Scientist: A tyrosine on a loop of Immunity protein 10, from Comamonadaceae, meets several parts of this nanobody at once.

The target sequence is: MRTQPNLTTRVLHAQCSASAYDACYEMAFVYCQDPAQRYCFSLTRYPERDEMELMVSDQVLTQVNDLDLSLDGSVLTARLDAGVADQLDGTGQYVIHLEASDEELQQLVLALEKIFEGKQGFKQVL

The starting nanobody is: EVQLVESGGGLVQAGGSLRLSCVASGITRPLYHMAWYRQPPGNERDWVATIFANSPFYADSVKGRFTVSRDNAKNTLYLQMNSLEPEDTATYYCWDNNRRIWGQGTLVTVSS

Computed backbone of the complex, before any changes:
Amino acid sequence: MRTQPNLTTRVLHAQCSASAYDACYEMAFVYCQDPAQRYCFSLTRYPERDEMELMVSDQVLTQVNDLDLSLDGSVLTARLDAGVADQLDGTGQYVIHLEASDEELQQLVLALEKIFEGKQGFKQVL
Amino acid sequence: EVQLVESGGGLVQAGGSLRLSCVASGITRPLYHMAWYRQPPGNERDWVATIFANSPFYADSVKGRFTVSRDNAKNTLYLQMNSLEPEDTATYYCWDNNRRIWGQGTLVTVSS
């Protein structure tokens, strides 16, 4: 039986923490959590690695080379290939409404630019 | 072998404070994703707070009263609990999300 692509969308309302480089853990990261749903969306990347780690639900993670991610104002949208979604919890798209100050959004952009360094997947909507 | 040991639980009157500690042993690198859970008597284990790197996240029921923090030099996660209420009575568990390990728990009883 062939698994068909699932266009399931999860909408999150999240606080987010981001760093382009955390000296203690030696990584770049974005960690967004919706406390009402008890659900996270997180990307991490080590400076000398090509792959990024995508983690959702605090429970499942996978490595990906790139990811379709856009930031429009304070809304972060991620679209996952079906293979990636199947390795996680089956969610194919995330729409994340960030509860963030302008300074926090700037830190998020810097972190994402670092995570996606050398990659095509991240776009800001100007 | 990684082990987590909680301490600091006990009996406290409503309005009081306690500080819980969770000491990690057997680790070879810093743990960046840890949490506190609690299990009230006769109920399921419930999320309390998470720390990811240096950023804390809280359940709505504890925001403004509880503070999660850590000391990486001591491999210790803390939970400062203020303005305690009888509904905070539970066994509190430390969780290491990086290695999927629970501590043994420490009992907190808040009397009215």

How does it sit?

Colleague: Numbering each chain sequentially, that is the target's Tyr25, met by the binder's CDR1, CDR2 and framework. CDR2 also covers target strand residues Phe29 and Tyr31, while CDR3 reaches target Asp58 and Gln59. All structures and binding effects here are computed, not measured.

Scientist: Each step mutates the parent sequence, the best binder so far. What do R29L and F52R do? Arg29 grazes target Tyr46, and Phe52 rests on target Phe29 and Tyr31.

Colleague: Predicted affinity decreases sharply, and no reliable pose emerges. A charged arginine probably suits that aromatic patch poorly, though the two mutations cannot be separated.

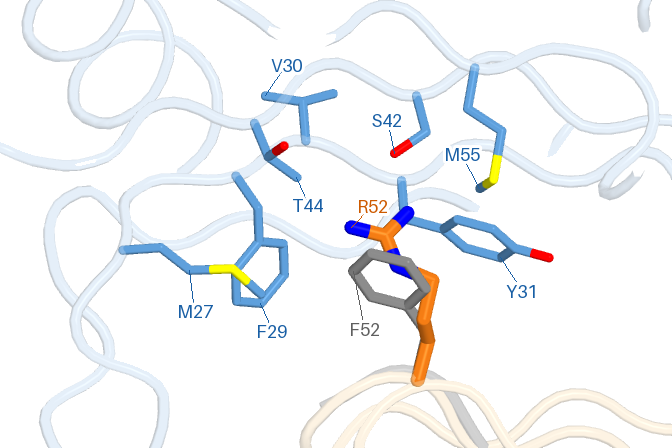
F52R (old side chain gray, new orange, target blue) is laid onto the parent's pose near target Phe29, Tyr31 and Met55. Dashes in these pictures mark polar contacts in a single prediction; the text follows the consensus of the predictions, so the two can differ.

Scientist: What about P30R and N98I? Pro30 lies against target Tyr25, while Asn98 has no steady partner.

Colleague: The pair is predicted to be neutral, so the parent stays. Arg30 packs and hydrogen-bonds with target Tyr46, and Ile98 finds no steady contact. One tyrosine may simply substitute for another.

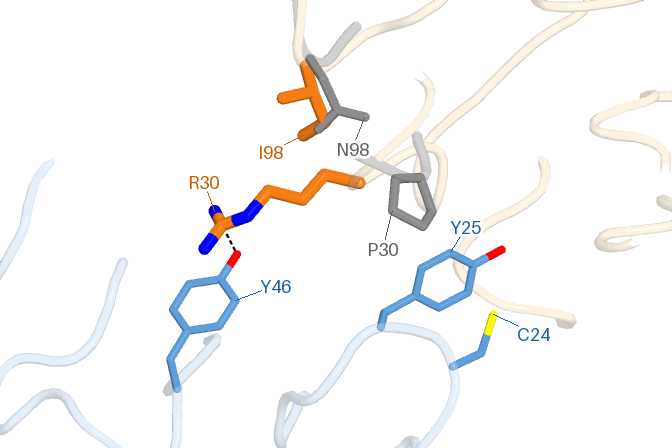
P30R and N98I are shown with target Cys24, Tyr25 and Tyr46.

Scientist: Take F52L, F57Q and Y58L. Phe52 covers the aromatic patch, Phe57 lies across target Gln15, Tyr31 and Gln33, and Tyr58 brushes target Pro35.

Colleague: Together they are predicted to be very harmful, with no dependable pose. Three rings disappear from CDR2, plausibly taking away flat surfaces that fit the target's strands.

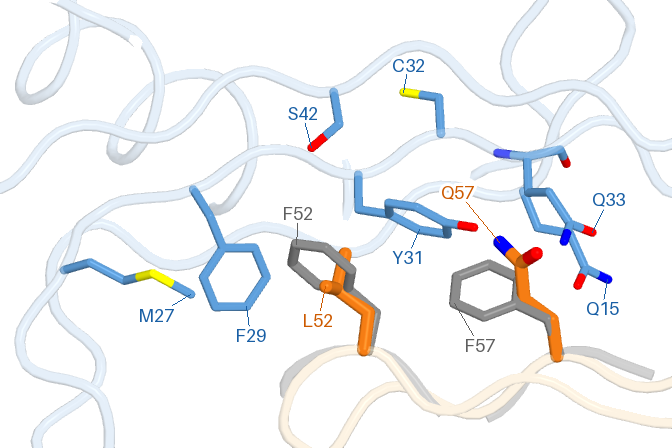
F52L and F57Q are laid onto the parent's pose near target Gln15, Phe29, Tyr31 and Gln33.

Scientist: And F52Y with F57K, at those same two phenylalanines flanking target Tyr31?

Colleague: Predicted affinity decreases steeply, and the binder cannot be placed with confidence. Tyrosine keeps a ring, but its hydroxyl may not fit, or flexible, charged lysine may replace Phe57 poorly.

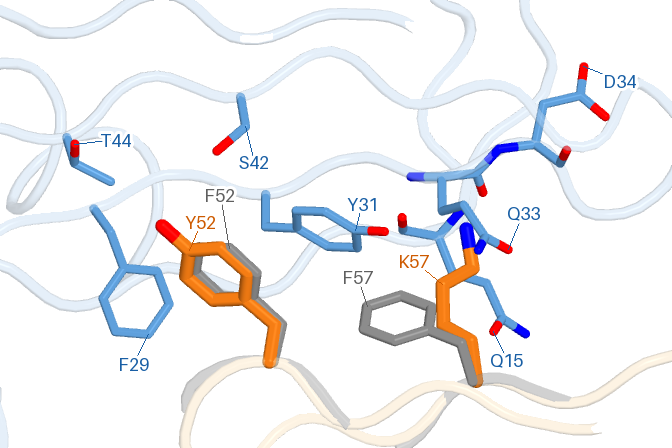
F52Y and F57K are laid onto the parent's pose near target Gln15, Phe29, Tyr31 and Gln33.

Scientist: How do T50L and F57T fare? Thr50 only skims target Tyr31 and Gln33, which Phe57 packs against.

Colleague: They are predicted to be strongly deleterious, leaving the pose uncertain. Threonine is probably too short to cover the surface Phe57 does, although Leu50 could contribute.

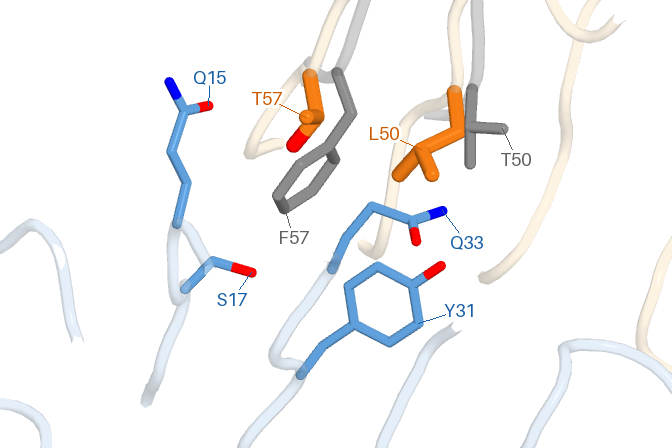
F57T and T50L are shown with target Gln15, Ser17, Tyr31 and Gln33.

Scientist: Suppose T50L comes with Y32N instead. The binder's Tyr32 sits against target Tyr25 and Met27.

Colleague: Predicted affinity decreases, so the parent stands. Leu50 now packs against target Tyr31 and Gln33, and the backbone of binder Leu31 hydrogen-bonds to target Tyr25. Asn32 keeps Tyr25 but loses Met27, perhaps being too polar for it. A pose survives with Leu50, which casts more suspicion on F57T in the previous step.

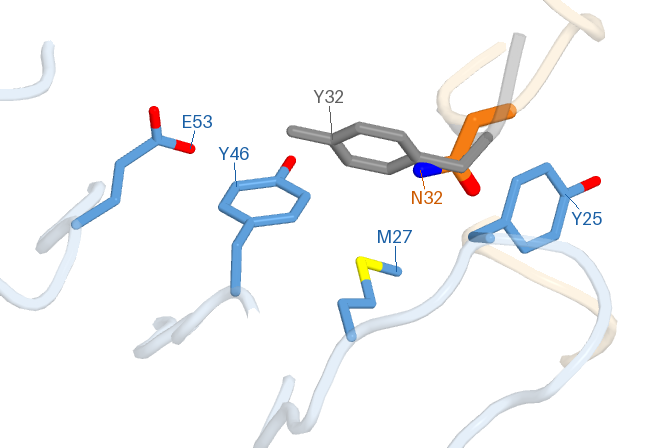
Y32N is shown with target Tyr25, Met27, Tyr46 and Glu53.

Scientist: What of Y32F and F57Y? Tyr32 meets target Tyr25 and Met27, and Phe57 meets target Gln15, Tyr31 and Gln33.

Colleague: This step is predicted to be harmless, though no gain, and is not kept. Phe32 additionally reaches target Asp22 and Phe29, and Tyr57 keeps the packing while hydrogen-bonding to target Ser17. Around target Tyr25, some contacts form and others vanish. Preserving both rings probably preserves the overall fit.

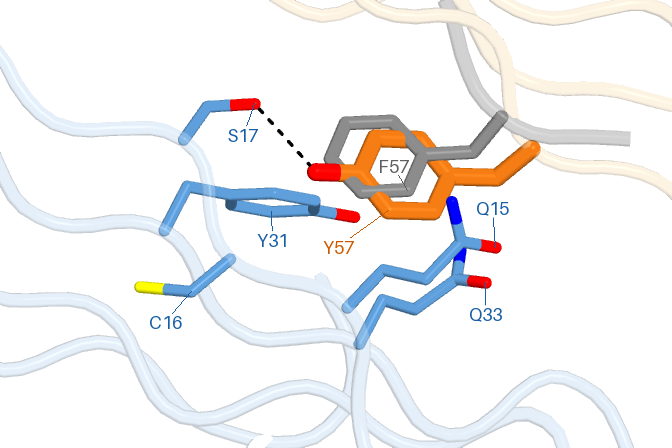
F57Y is shown with target Gln15, Ser17, Tyr31 and Gln33.

Scientist: Consider A53L and R100L. Ala53 nestles against target Tyr25 and Phe29, and Arg100 lies along target Gln59, hydrogen-bonding to its backbone.

Colleague: A large decrease in affinity is predicted, without a credible pose. Leucine may crowd the alanine's niche, and its side chain cannot make the arginine's hydrogen bond. Either could be responsible.

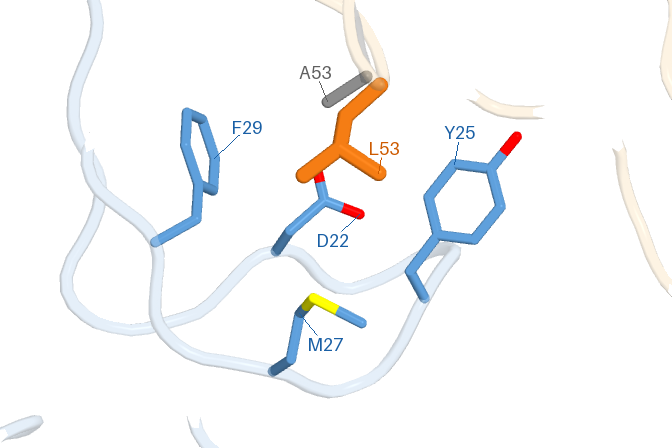
A53L is shown with target Asp22, Tyr25, Met27 and Phe29.

Scientist: What happens with Y32P and H33L? Tyr32 contacts target Tyr25 and Met27, and His33 contacts target Tyr31, Met55 and Asp58.

Colleague: Predicted affinity increases, and this becomes the parent sequence. Pro32 retains both partners, while Leu33 keeps Met55 and Asp58. Binder Thr50 gains a hydrogen bond to target Asp58, as binder Asn97 loses one to its backbone. Proline may stiffen CDR1 while remaining nonpolar beside Met27, but neither mutation is isolated.

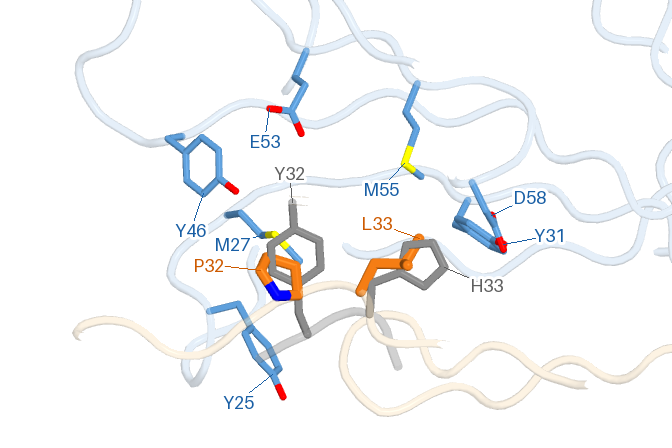
Y32P and H33L are shown with target Tyr25, Met27, Tyr31, Met55 and Asp58.

Scientist: On that parent, what about A53F and Y58M? Ala53 adjoins target Tyr25 and Phe29, and Tyr58 lightly touches target Pro35.

Colleague: These are predicted to be severely harmful, and no convincing pose remains. Both enlargements of Ala53 accompany large losses, suggesting a tight space, though each has a companion mutation.

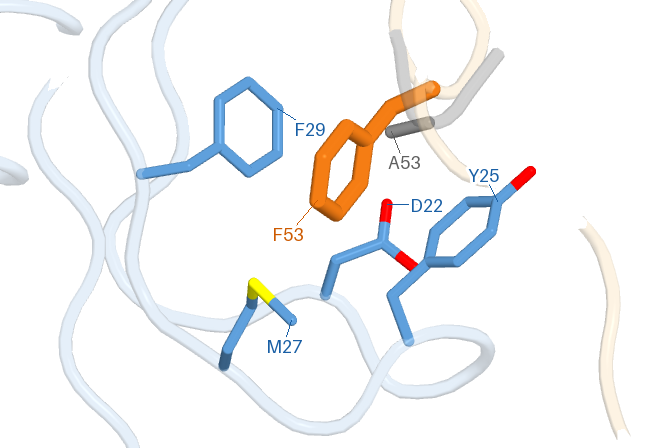
A53F is shown with target Asp22, Tyr25, Met27 and Phe29.

Scientist: How about F52A and F57T? Phe52 now spans target Met27, Phe29, Tyr31 and Met55, and Phe57 still covers target Gln15, Tyr31 and Gln33.

Colleague: Predicted affinity decreases greatly, with no trustworthy pose. Such small side chains would probably leave gaps on both sides of target Tyr31.

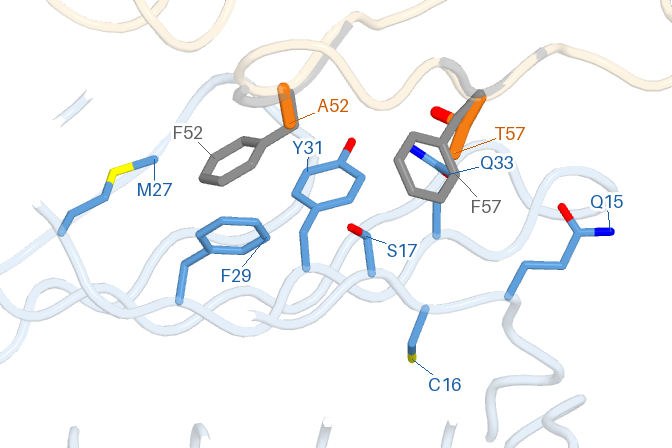
F52A and F57T are laid onto the parent's pose near target Gln15, Met27, Phe29, Tyr31 and Gln33.

Scientist: And F52I with F57P, replacing the same rings on that patch?

Colleague: The combination is predicted to be highly deleterious, and the pose is again unresolved. Both residues are nonpolar, so greasiness alone seems insufficient. Isoleucine lacks a flat face, and proline may distort the backbone.

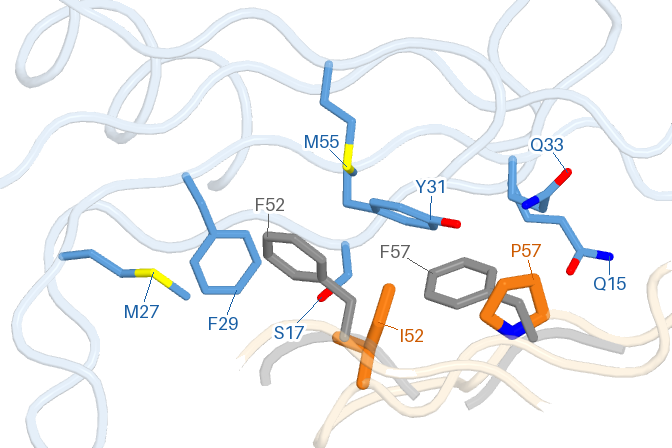
F52I and F57P are laid onto the parent's pose near target Gln15, Phe29, Tyr31 and Met55.

Scientist: What if F57P comes with Y58R? Phe57 lies over target Gln15, Tyr31 and Gln33, and Tyr58 is at the fringe by target Pro35.

Colleague: Predicted affinity decreases by a wide margin. The binder shifts, and Pro57 has no steady contact. Arg58 packs against target Gln33 and forms a salt bridge with target Asp58, but binder Trp95 loses its hydrogen bond to that aspartate's backbone. The new charge pair apparently cannot repay the lost packing.

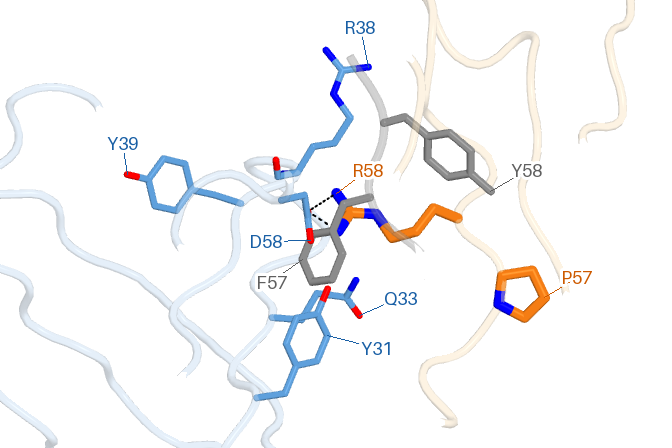
Y58R and F57P are shown near target Tyr31, Gln33, Arg38 and Asp58, with the old binder laid onto the new pose.

Scientist: What do L31S and N97A bring? Leu31 grazes target Tyr25, and Asn97 loosely touches target Met55 and the stretch from Asp58 to Leu61.

Colleague: They are predicted to be beneficial and are carried forward. Ser31 still only grazes Tyr25, but Ala97 packs against Met55, and binder Leu33 reaches target Tyr31. Dropping a poorly engaged polar group may let the surfaces settle closer, though Ser31 could also contribute.

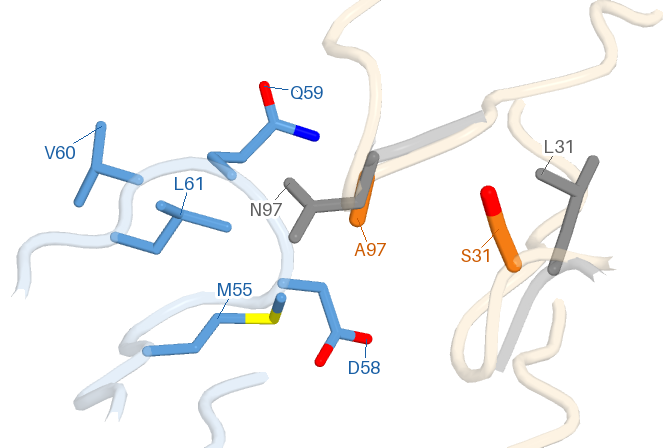
N97A and L31S are shown with target Met55, Asp58, Gln59, Val60 and Leu61.

Scientist: Take S31N and F52L. Ser31 hardly meets target Tyr25, while Phe52 rests on target Met27, Phe29 and Tyr31.

Colleague: A steep decrease in affinity is predicted. Asn31 remains marginal. Leu52 keeps Phe29 and Tyr31 but loses Met27, and binder Leu33 loses target Asp58. Binder Thr50 and Phe57 pick up some packing, evidently not enough. The missing ring at 52 is the likelier cause, since position 31 touches so little.

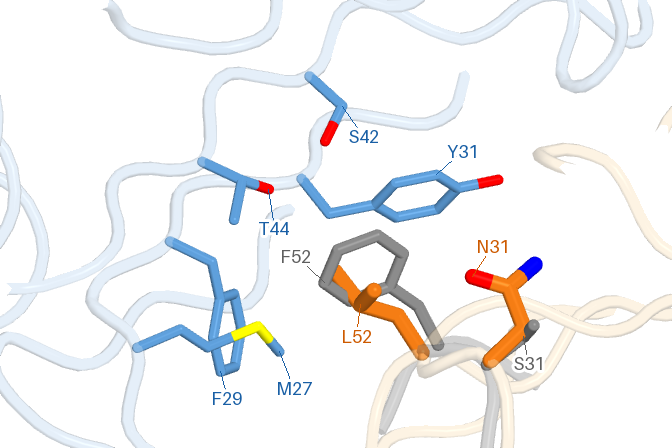
F52L and S31N are shown with target Met27, Phe29, Tyr31, Ser42 and Thr44.

Scientist: And R29I, L33S and N98Y? Arg29 skims target Tyr25 and Glu26, Leu33 packs against target Tyr31, Met55 and Asp58, and Asn98 brushes target Glu53, Met55 and Leu61.

Colleague: The trio is predicted to be helpful and becomes the parent. Ile29 has no steady contact and Ser33 only light ones, but Tyr98 packs against target Met55 and hydrogen-bonds to target Thr44. Binder Phe52 also reaches Met55, while Ala97 loses it and Pro32 loses target Tyr25. The smaller Ser33 may make room for Tyr98, whose ring and hydroxyl offer what the earlier isoleucine could not. The credit cannot be divided.

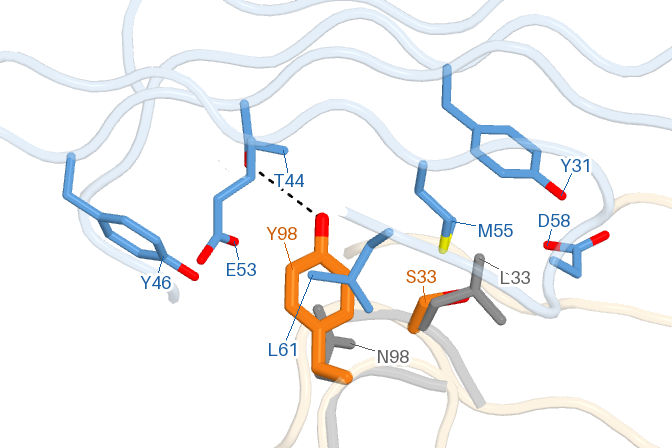
N98Y and L33S are shown with target Tyr31, Thr44, Glu53, Met55 and Asp58.

Scientist: Which design is best overall?

Colleague: That one, carrying R29I, L31S, Y32P, H33S, N97A and N98Y. Its predicted affinity is far above the start's, and its interface is modelled with confidence.

The final sequence is: EVQLVESGGGLVQAGGSLRLSCVASGITIPSPSMAWYRQPPGNERDWVATIFANSPFYADSVKGRFTVSRDNAKNTLYLQMNSLEPEDTATYYCWDAYRRIWGQGTLVTVSS

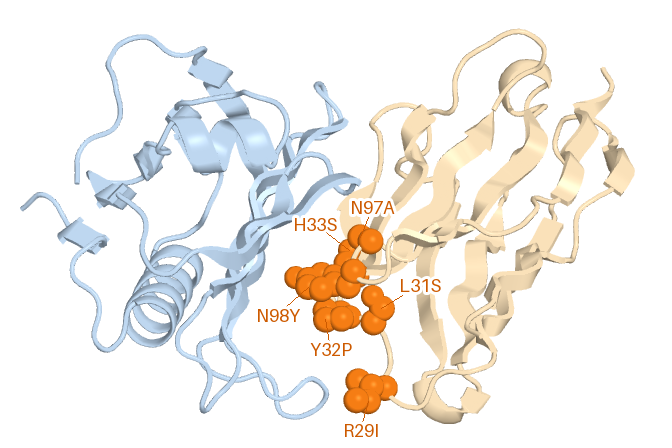
The whole final complex shows the target in pale blue, the binder in pale orange and the changed side chains as orange spheres.

Scientist: So what does this target want from a binder?

Colleague: The predictions favor aromatic rings around target Tyr31: phenylalanine at binder position 52, and phenylalanine or tyrosine at 57. They favor a small residue at 53, beside target Tyr25 and Phe29, and a nonpolar one such as proline at 32, against target Met27. Near target Met55 and Thr44, they favor Tyr98 accompanied by small residues at 33 and 97.

The favored design also keeps its rim contacts. Binder Pro30, Arg70 and Asn72 hold target Tyr25, and binder Asp46 and Trp47 engage target Arg38 through a salt bridge and packing. Binder Ser55 hydrogen-bonds to target Ser17, Tyr37 to target Gln59, and Trp95 to the backbone of target Asp58.

Although the mutations always come in groups, the predictions argue against replacing Phe52, removing the aromatic ring at 57, enlarging Ala53, or giving up central packing for a new salt bridge.